Designing a nanobody against an Acidobacteriota polyhydroxyalkanoic acid system protein

A methionine sits on one of this target's helices, with a second methionine next to it and a proline a turn away. Its flexible, oily side chain can mould itself against a partner, and several residues of the starting nanobody gather around it. The target is a polyhydroxyalkanoic acid system protein from unclassified Acidobacteriota, possibly a single domain of it.

Target sequence: MSDLVFEIPTARPLPELRAALEEAMARHLPGGLFVRRWQEDVLHLSGPGAVGTVHLADGKLIGRAELSLPASMMRGLIEEKVAAALRQAAG

Starting nanobody: EVQLVESGGGLVQAGGSLRLSCAASGSTSNTLLTGWYRQAPGKQRVVVASILRDGSADYSNSVKGRFTISRDNAKNTVYLQMNSLKPEDTAVYYCWLVNVFGDQYWGQGTQVTVSS

Structure prediction before any mutation:
Amino acid sequence: MSDLVFEIPTARPLPELRAALEEAMARHLPGGLFVRRWQEDVLHLSGPGAVGTVHLADGKLIGRAELSLPASMMRGLIEEKVAAALRQAAG
Amino acid sequence: EVQLVESGGGLVQAGGSLRLSCAASGSTSNTLLTGWYRQAPGKQRVVVASILRDGSADYSNSVKGRFTISRDNAKNTVYLQMNSLKPEDTAVYYCWLVNVFGDQYWGQGTQVTVSS
């Protein structure tokens, strides 16, 4: 069961979303706290006590994350920043 | 920039206590979370305890009930009180700080050795 779930509507096709997600994640989550890696059409995010994914399904960006110490202590900030990045990427 | 300096490490017998200090200097006003990691010989660096600016703290399961993290905001210093020490607690202990922008800073580490 995911600690955080995001569903953000988007009309953008996946090629646009890849570039937009990289730009938005760099803007909203700077400093290298999270490492980003694409595996096929899924963006994987990892950081101290955090793992997550973002993918496109049914016209929505779908984000999921699991949090443990120390990221669990930053749940609100992570939720806010990730939501902002996904909304920016979605257009 | 933030600089972190640890102190208080040393040699102690099992069952004993130590108190580590982490003094932060530089641009500390944007601090989100401060904490302690440790790295035992041949192992990866793992989290021990973390504390928010408001004093809210959490701990790894391996140290709950034995270690207490605290902070003195006037001194920009975070402490780790380590009680009921076990040989398994032997490690280099690193202070770690993350700010609201996601920048991370690490201290140089302080050695804690717990003899049986």

All structures here are generated by computer, and the binding effects are predictions from those models rather than measurements. Numbering runs sequentially along each chain and follows no antibody scheme.

At the start, the binder's CDR1, CDR2, framework V47 and CDR3 W96 cover the target's L69, P70, M73 and M74, while binder V98 and Q104 lean on the target's L33. Each trial edits the baseline, meaning the best design so far.

Trial 1. Problem: What do L33I in CDR1 and F101A in CDR3 do together? Solution: They are predicted to be advantageous, and both enter the baseline. Binder I33 keeps the leucine's contacts with target M73 and M74 but lets go of P70. A101 only grazes target P30 and G31, as the phenylalanine did, so the ring may have been dispensable. The contacts do not explain the gain, and neither edit can be credited alone.

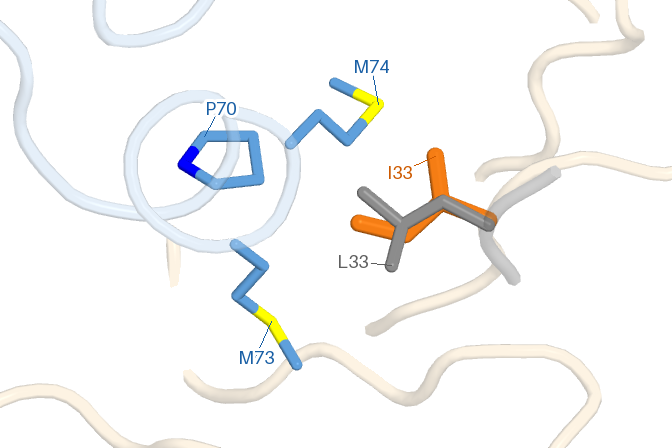
L33I beside target P70, M73 and M74, with the old side chain gray, the new one orange and target residues blue. Here and below, any dashes link polar atoms that lie close in one sampled model; the text goes by what most predictions agree on, which may be fewer bonds.

Trial 2. Problem: How does the binder take Q104L in CDR3? Solution: The edit is predicted to be severely damaging. Q104 rests against target L33, and leucine might seem a natural partner there, yet the variant has no reliable docked position. Glutamine's unbranched reach or polar tip may matter in a way the contacts do not show.

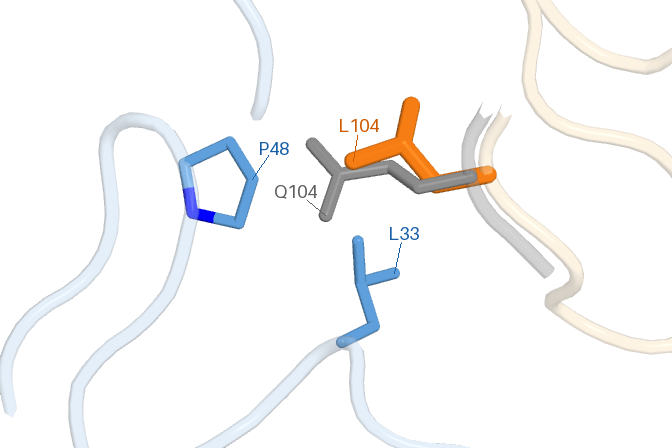
Q104L on the baseline pose, near target L33 and P48.

Trial 3. Problem: What comes of S56F in CDR2 with A101V in CDR3? Solution: The prediction is heavy damage. Both original residues lie at the rim, S56 brushing target M73 and A101 brushing P30 and G31. With the larger side chains, the model cannot place the binder confidently. A light contact need not mean spare room, though either edit could be responsible.

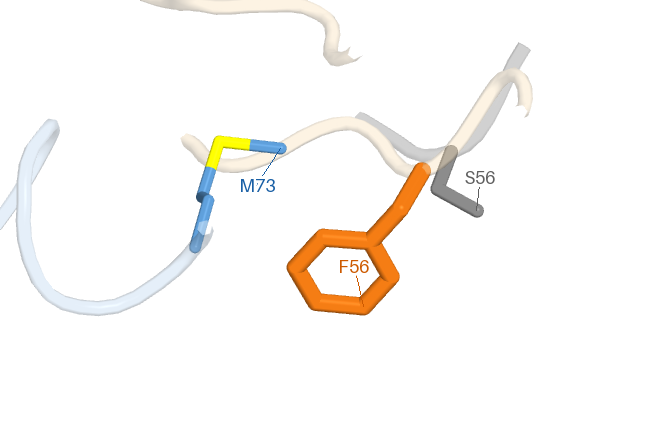
S56F on the baseline pose, near target M73.

Trial 4. Problem: How do S56G in CDR2 and W96F in CDR3 fare? Solution: This pair is predicted to be very damaging. W96 lies against target P48 and P70, and proline rings pack well on a broad aromatic face. Phenylalanine offers less of that face, while glycine may loosen CDR2 where it skims target M73. No dependable complex emerges to separate these possibilities.

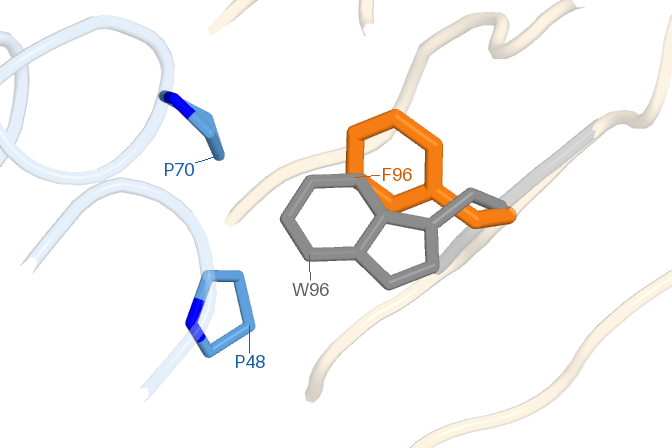
W96F on the baseline pose, near target P48 and P70.

Trial 5. Problem: What if CDR2 takes S50L and CDR3 takes W96V? Solution: Severe damage is predicted. Binder S50 sits just within reach of target L69, P70 and M73, where leucine could crowd its neighbours. Valine removes the ring that meets target P48 and P70. Both replacements are hydrophobic, but the binder's placement becomes uncertain, suggesting that shape matters too.

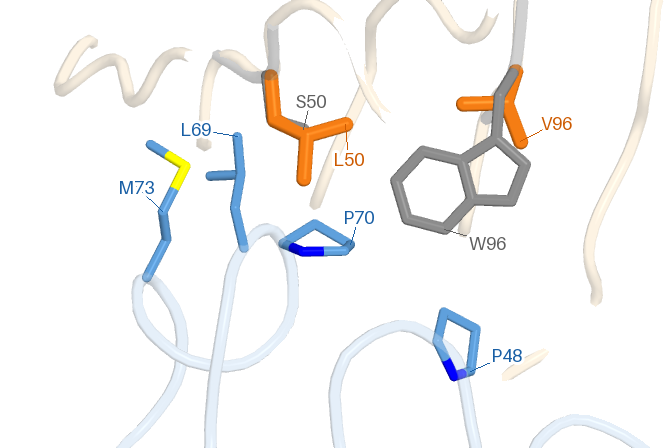
S50L and W96V on the baseline pose, near target P48, L69, P70 and M73.

Trial 6. Problem: What is the effect of two acidic edits in CDR2, S50D and S56E? Solution: They are predicted to be damaging. The serines lightly touch the nonpolar patch around target M73, but the variant docks differently. D50 packs against target V35, and both acids form salt bridges and backbone hydrogen bonds with target R37. Charge plausibly suits that arginine better than the methionine, yet attractive new bonds do not make this a better design.

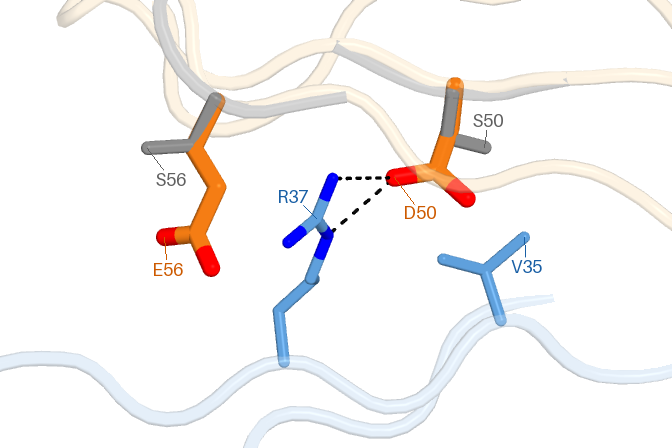
S50D and S56E near target V35 and R37, with the baseline overlaid.

Trial 7. Problem: What follows from L52R and A57P, both in CDR2? Solution: The combination is predicted to be strongly damaging. Binder L52 packs against target M73, and A57 just reaches it. Arginine brings charge to an oily contact, while proline restricts the backbone and removes its amide hydrogen. Either could explain why no trustworthy pose is found.

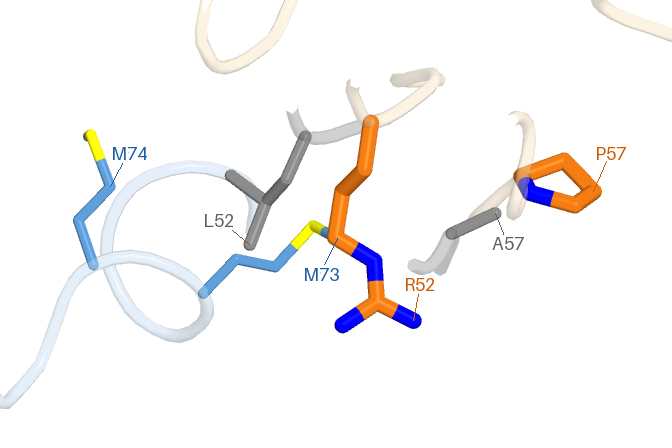
L52R and A57P near target M73 and M74.

Trial 8. Problem: How does CDR2 respond to D58P alone? Solution: The edit is predicted to be highly damaging. Despite its charge, binder D58 lies against target L69 and M73. Proline is less polar, but leaves the docking unresolved. It may distort the backbone that presents this side of CDR2.

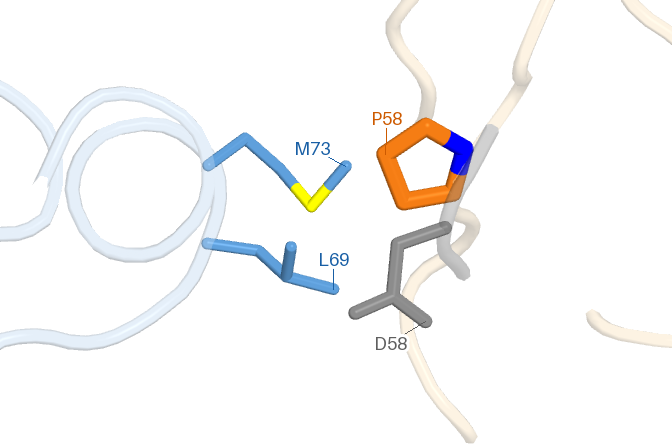
D58P near target L69 and M73.

Trial 9. Problem: What happens when L52R in CDR2 is paired with Q104E in CDR3? Solution: A large damaging effect is predicted. The edits put charges where the binder meets target M73 and L33, and neither can offer a salt bridge. Glutamate keeps nearly the shape of glutamine, but the variant has no settled pose. Shedding water from either charge could be costly.

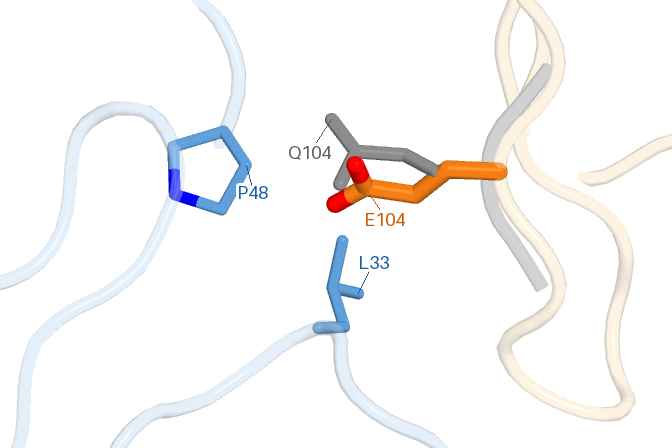
Q104E on the baseline pose, near target L33 and P48.

Trial 10. Problem: How does CDR3 handle A101L with Q104M? Solution: Together they are predicted to be severely damaging. Leucine adds bulk beside target P30 and G31, while methionine replaces the glutamine on target L33 with an unbranched chain lacking the amide. No convincing complex forms. Position 101 holds a phenylalanine in the starting design, so size there seems an incomplete explanation.

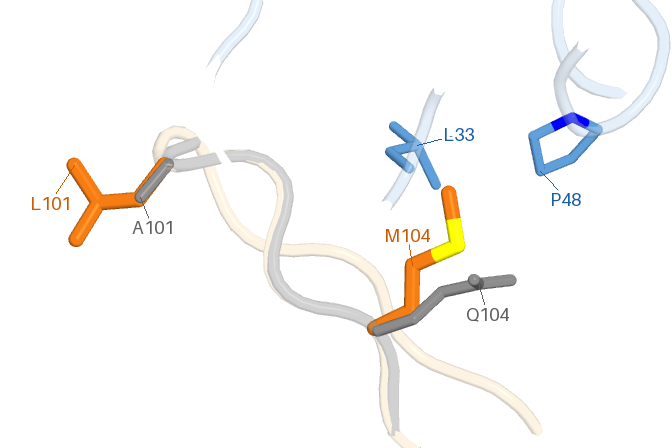
Q104M and A101L on the baseline pose, with target L33 and P48.

Trial 11. Problem: What does I33R do in CDR1? Solution: It is predicted to do major damage. Binder I33 nestles against target M73 and M74, whereas the arginine variant cannot be docked with confidence. A long, charged side chain probably fits poorly against two methionines that offer it no countercharge.

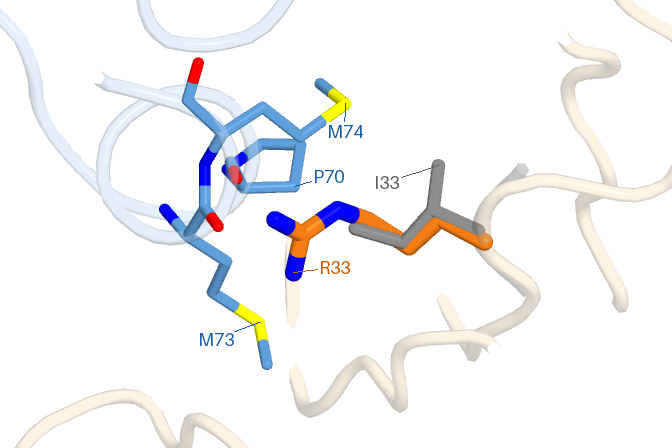
I33R on the baseline pose, near target P70, M73 and M74.

Trial 12. Problem: What about two aromatic edits in CDR1, L32Y and I33W? Solution: The predicted effect is very damaging. Binder L32 meets target M74 and L77, and I33 meets M73 and M74. Aromatic rings often pair well with methionine, but here no reliable arrangement appears. One or both may be too large for this face of the helix.

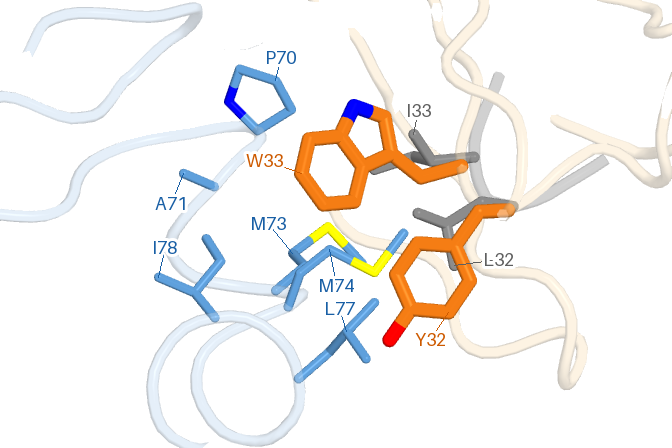
I33W and L32Y near target P70, M73, M74, L77 and I78.

Trial 13. Problem: Where do S50Y in CDR2 and W96Y in CDR3 lead? Solution: Heavy damage is the prediction, with no secure placement. Tyrosine is far larger than the serine beside target L69, P70 and M73, and narrower than the tryptophan on P48 and P70. Crowding at one position and lost coverage at the other are both plausible.

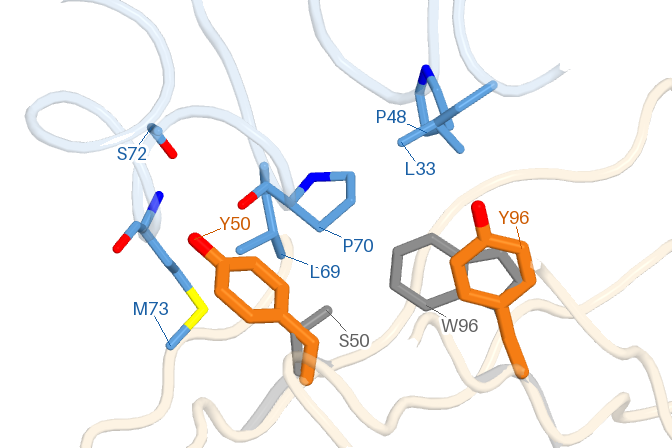
W96Y and S50Y on the baseline pose, near target P48, L69, P70 and M73.

Trial 14. Problem: How do the conservative edits I33L in CDR1 and D58E in CDR2 compare with the baseline? Solution: They are predicted to be damaging. The restored binder leucine regains target P70 while keeping M73 and M74, and E58 retains L69 and M73. Binder S50 also packs onto target M73, and V98 onto M74. The added contacts leave the loss unexplained, and its cause cannot be assigned to either edit.

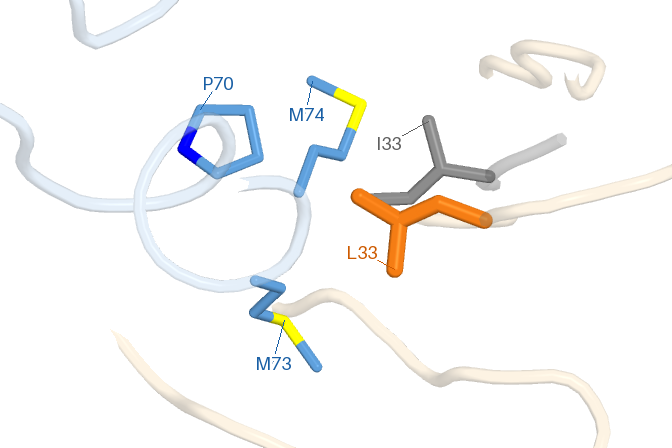
I33L near target P70, M73 and M74.

Trial 15. Problem: What results from W96V and Q104F, both in CDR3? Solution: The pair is predicted to be strongly damaging. It removes an aromatic ring from target P48 and P70 and introduces one where glutamine meets target L33. The pose becomes uncertain, so the new ring apparently cannot compensate, and may be harmful itself.

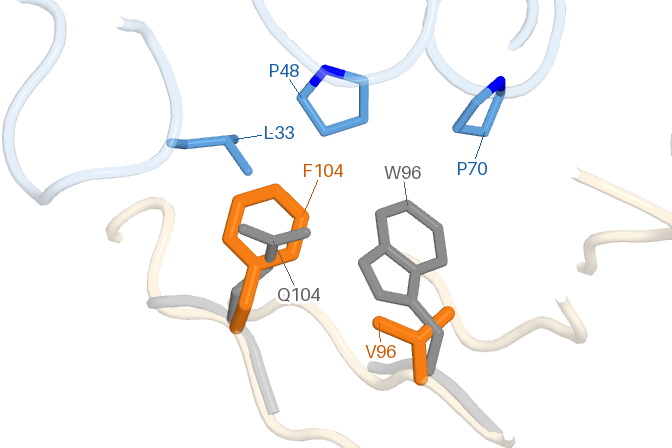
Q104F and W96V on the baseline pose, near target L33, P48 and P70.

Trial 16. Problem: How does the design fare with L32G in CDR1 and S50T in CDR2? Solution: Severe damage is predicted. Glycine removes the side chain touching target M74 and L77, while threonine adds a methyl group near L69, P70 and M73. The model finds no firm docking. Losing the leucine is the larger chemical change, but this trial does not isolate it.

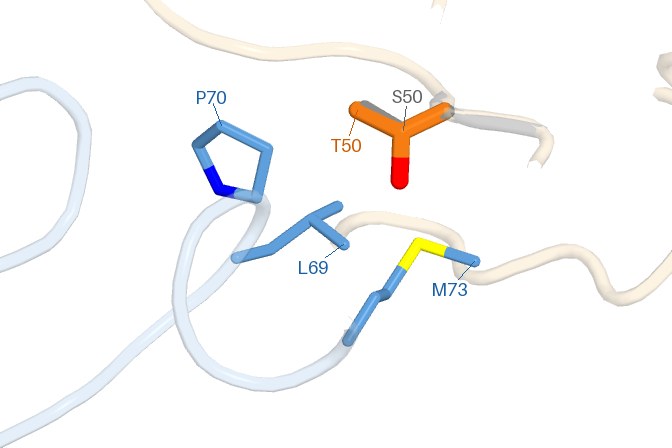
S50T on the baseline pose, near target L69, P70 and M73.

Trial 17. Problem: What does G102W do in CDR3? Solution: It is predicted to be advantageous and joins the baseline. The glycine only skims target P30 and L33. Tryptophan packs against loop residues L29, P30, L33 and F34 and reaches M74, L77 and I78 on the target's helix. Its backbone also hydrogen-bonds to that of target L33. The indole appears to fill a hydrophobic hollow between loop and helix.

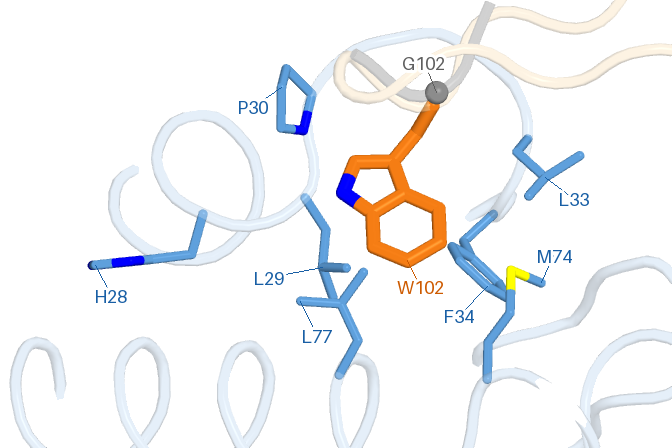
G102W among target L29, P30, L33, F34, M74 and L77.

Trial 18. Problem: How does W102Y in CDR3 compare? Solution: The edit is predicted to be highly damaging, so tryptophan stays. Tyrosine keeps target L29, P30 and L33 and the backbone hydrogen bond, but loses F34, M74, L77 and I78. Its smaller ring seems unable to span loop and helix, and the hydrogen bond is evidently not enough.

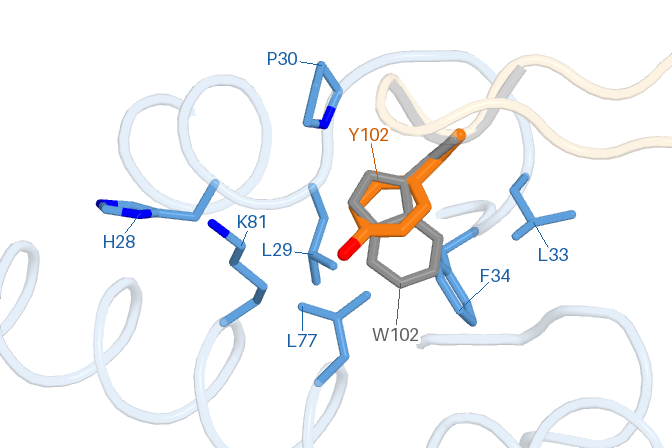
W102Y among target L29, P30, L33, F34 and L77.

The best design overall comes from trial 17 and carries L33I, F101A and G102W. It is predicted to be far better than the start, with a confidently modelled interface.

Final nanobody: EVQLVESGGGLVQAGGSLRLSCAASGSTSNTLITGWYRQAPGKQRVVVASILRDGSADYSNSVKGRFTISRDNAKNTVYLQMNSLKPEDTAVYYCWLVNVAWDQYWGQGTQVTVSS

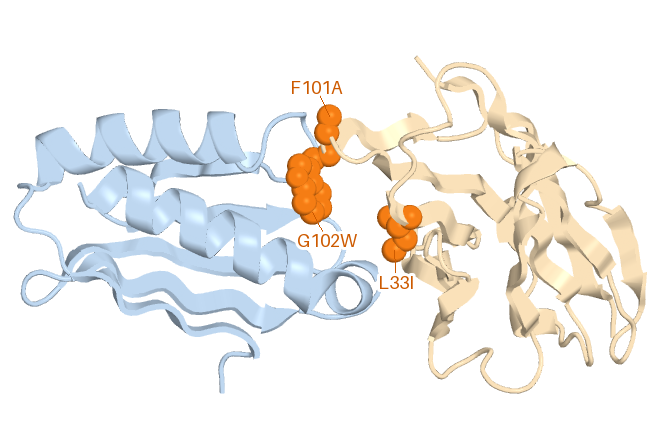
The final complex, with the target pale blue, the binder pale orange and side chains that differ from the start as orange spheres.

So what does this target want? The predictions favor shaped, largely nonpolar packing across its methionine helix and neighbouring loops. The clearest preference is tryptophan at binder position 102, linking the target's L29, P30, L33 and F34 to M74, L77 and I78, which neither glycine nor tyrosine achieves.

Along the helix, the favored design uses aliphatic side chains at binder L32, I33, V47 and L52, a small S50, and D58 against target L69 and M73. In CDR3, it keeps W96 on target P48 and P70, with V98 and Q104 on target L33. Support varies: V47 and V98 are never edited, and L32, S50, L52 and W96 change only in pairs.

The predictions argue most directly against arginine at binder position 33, proline at 58, leucine at 104 and tyrosine at 102. Paired edits also suggest caution with new charges facing the oily patch, extra bulk in CDR1 or CDR2, and anything smaller than tryptophan at 96.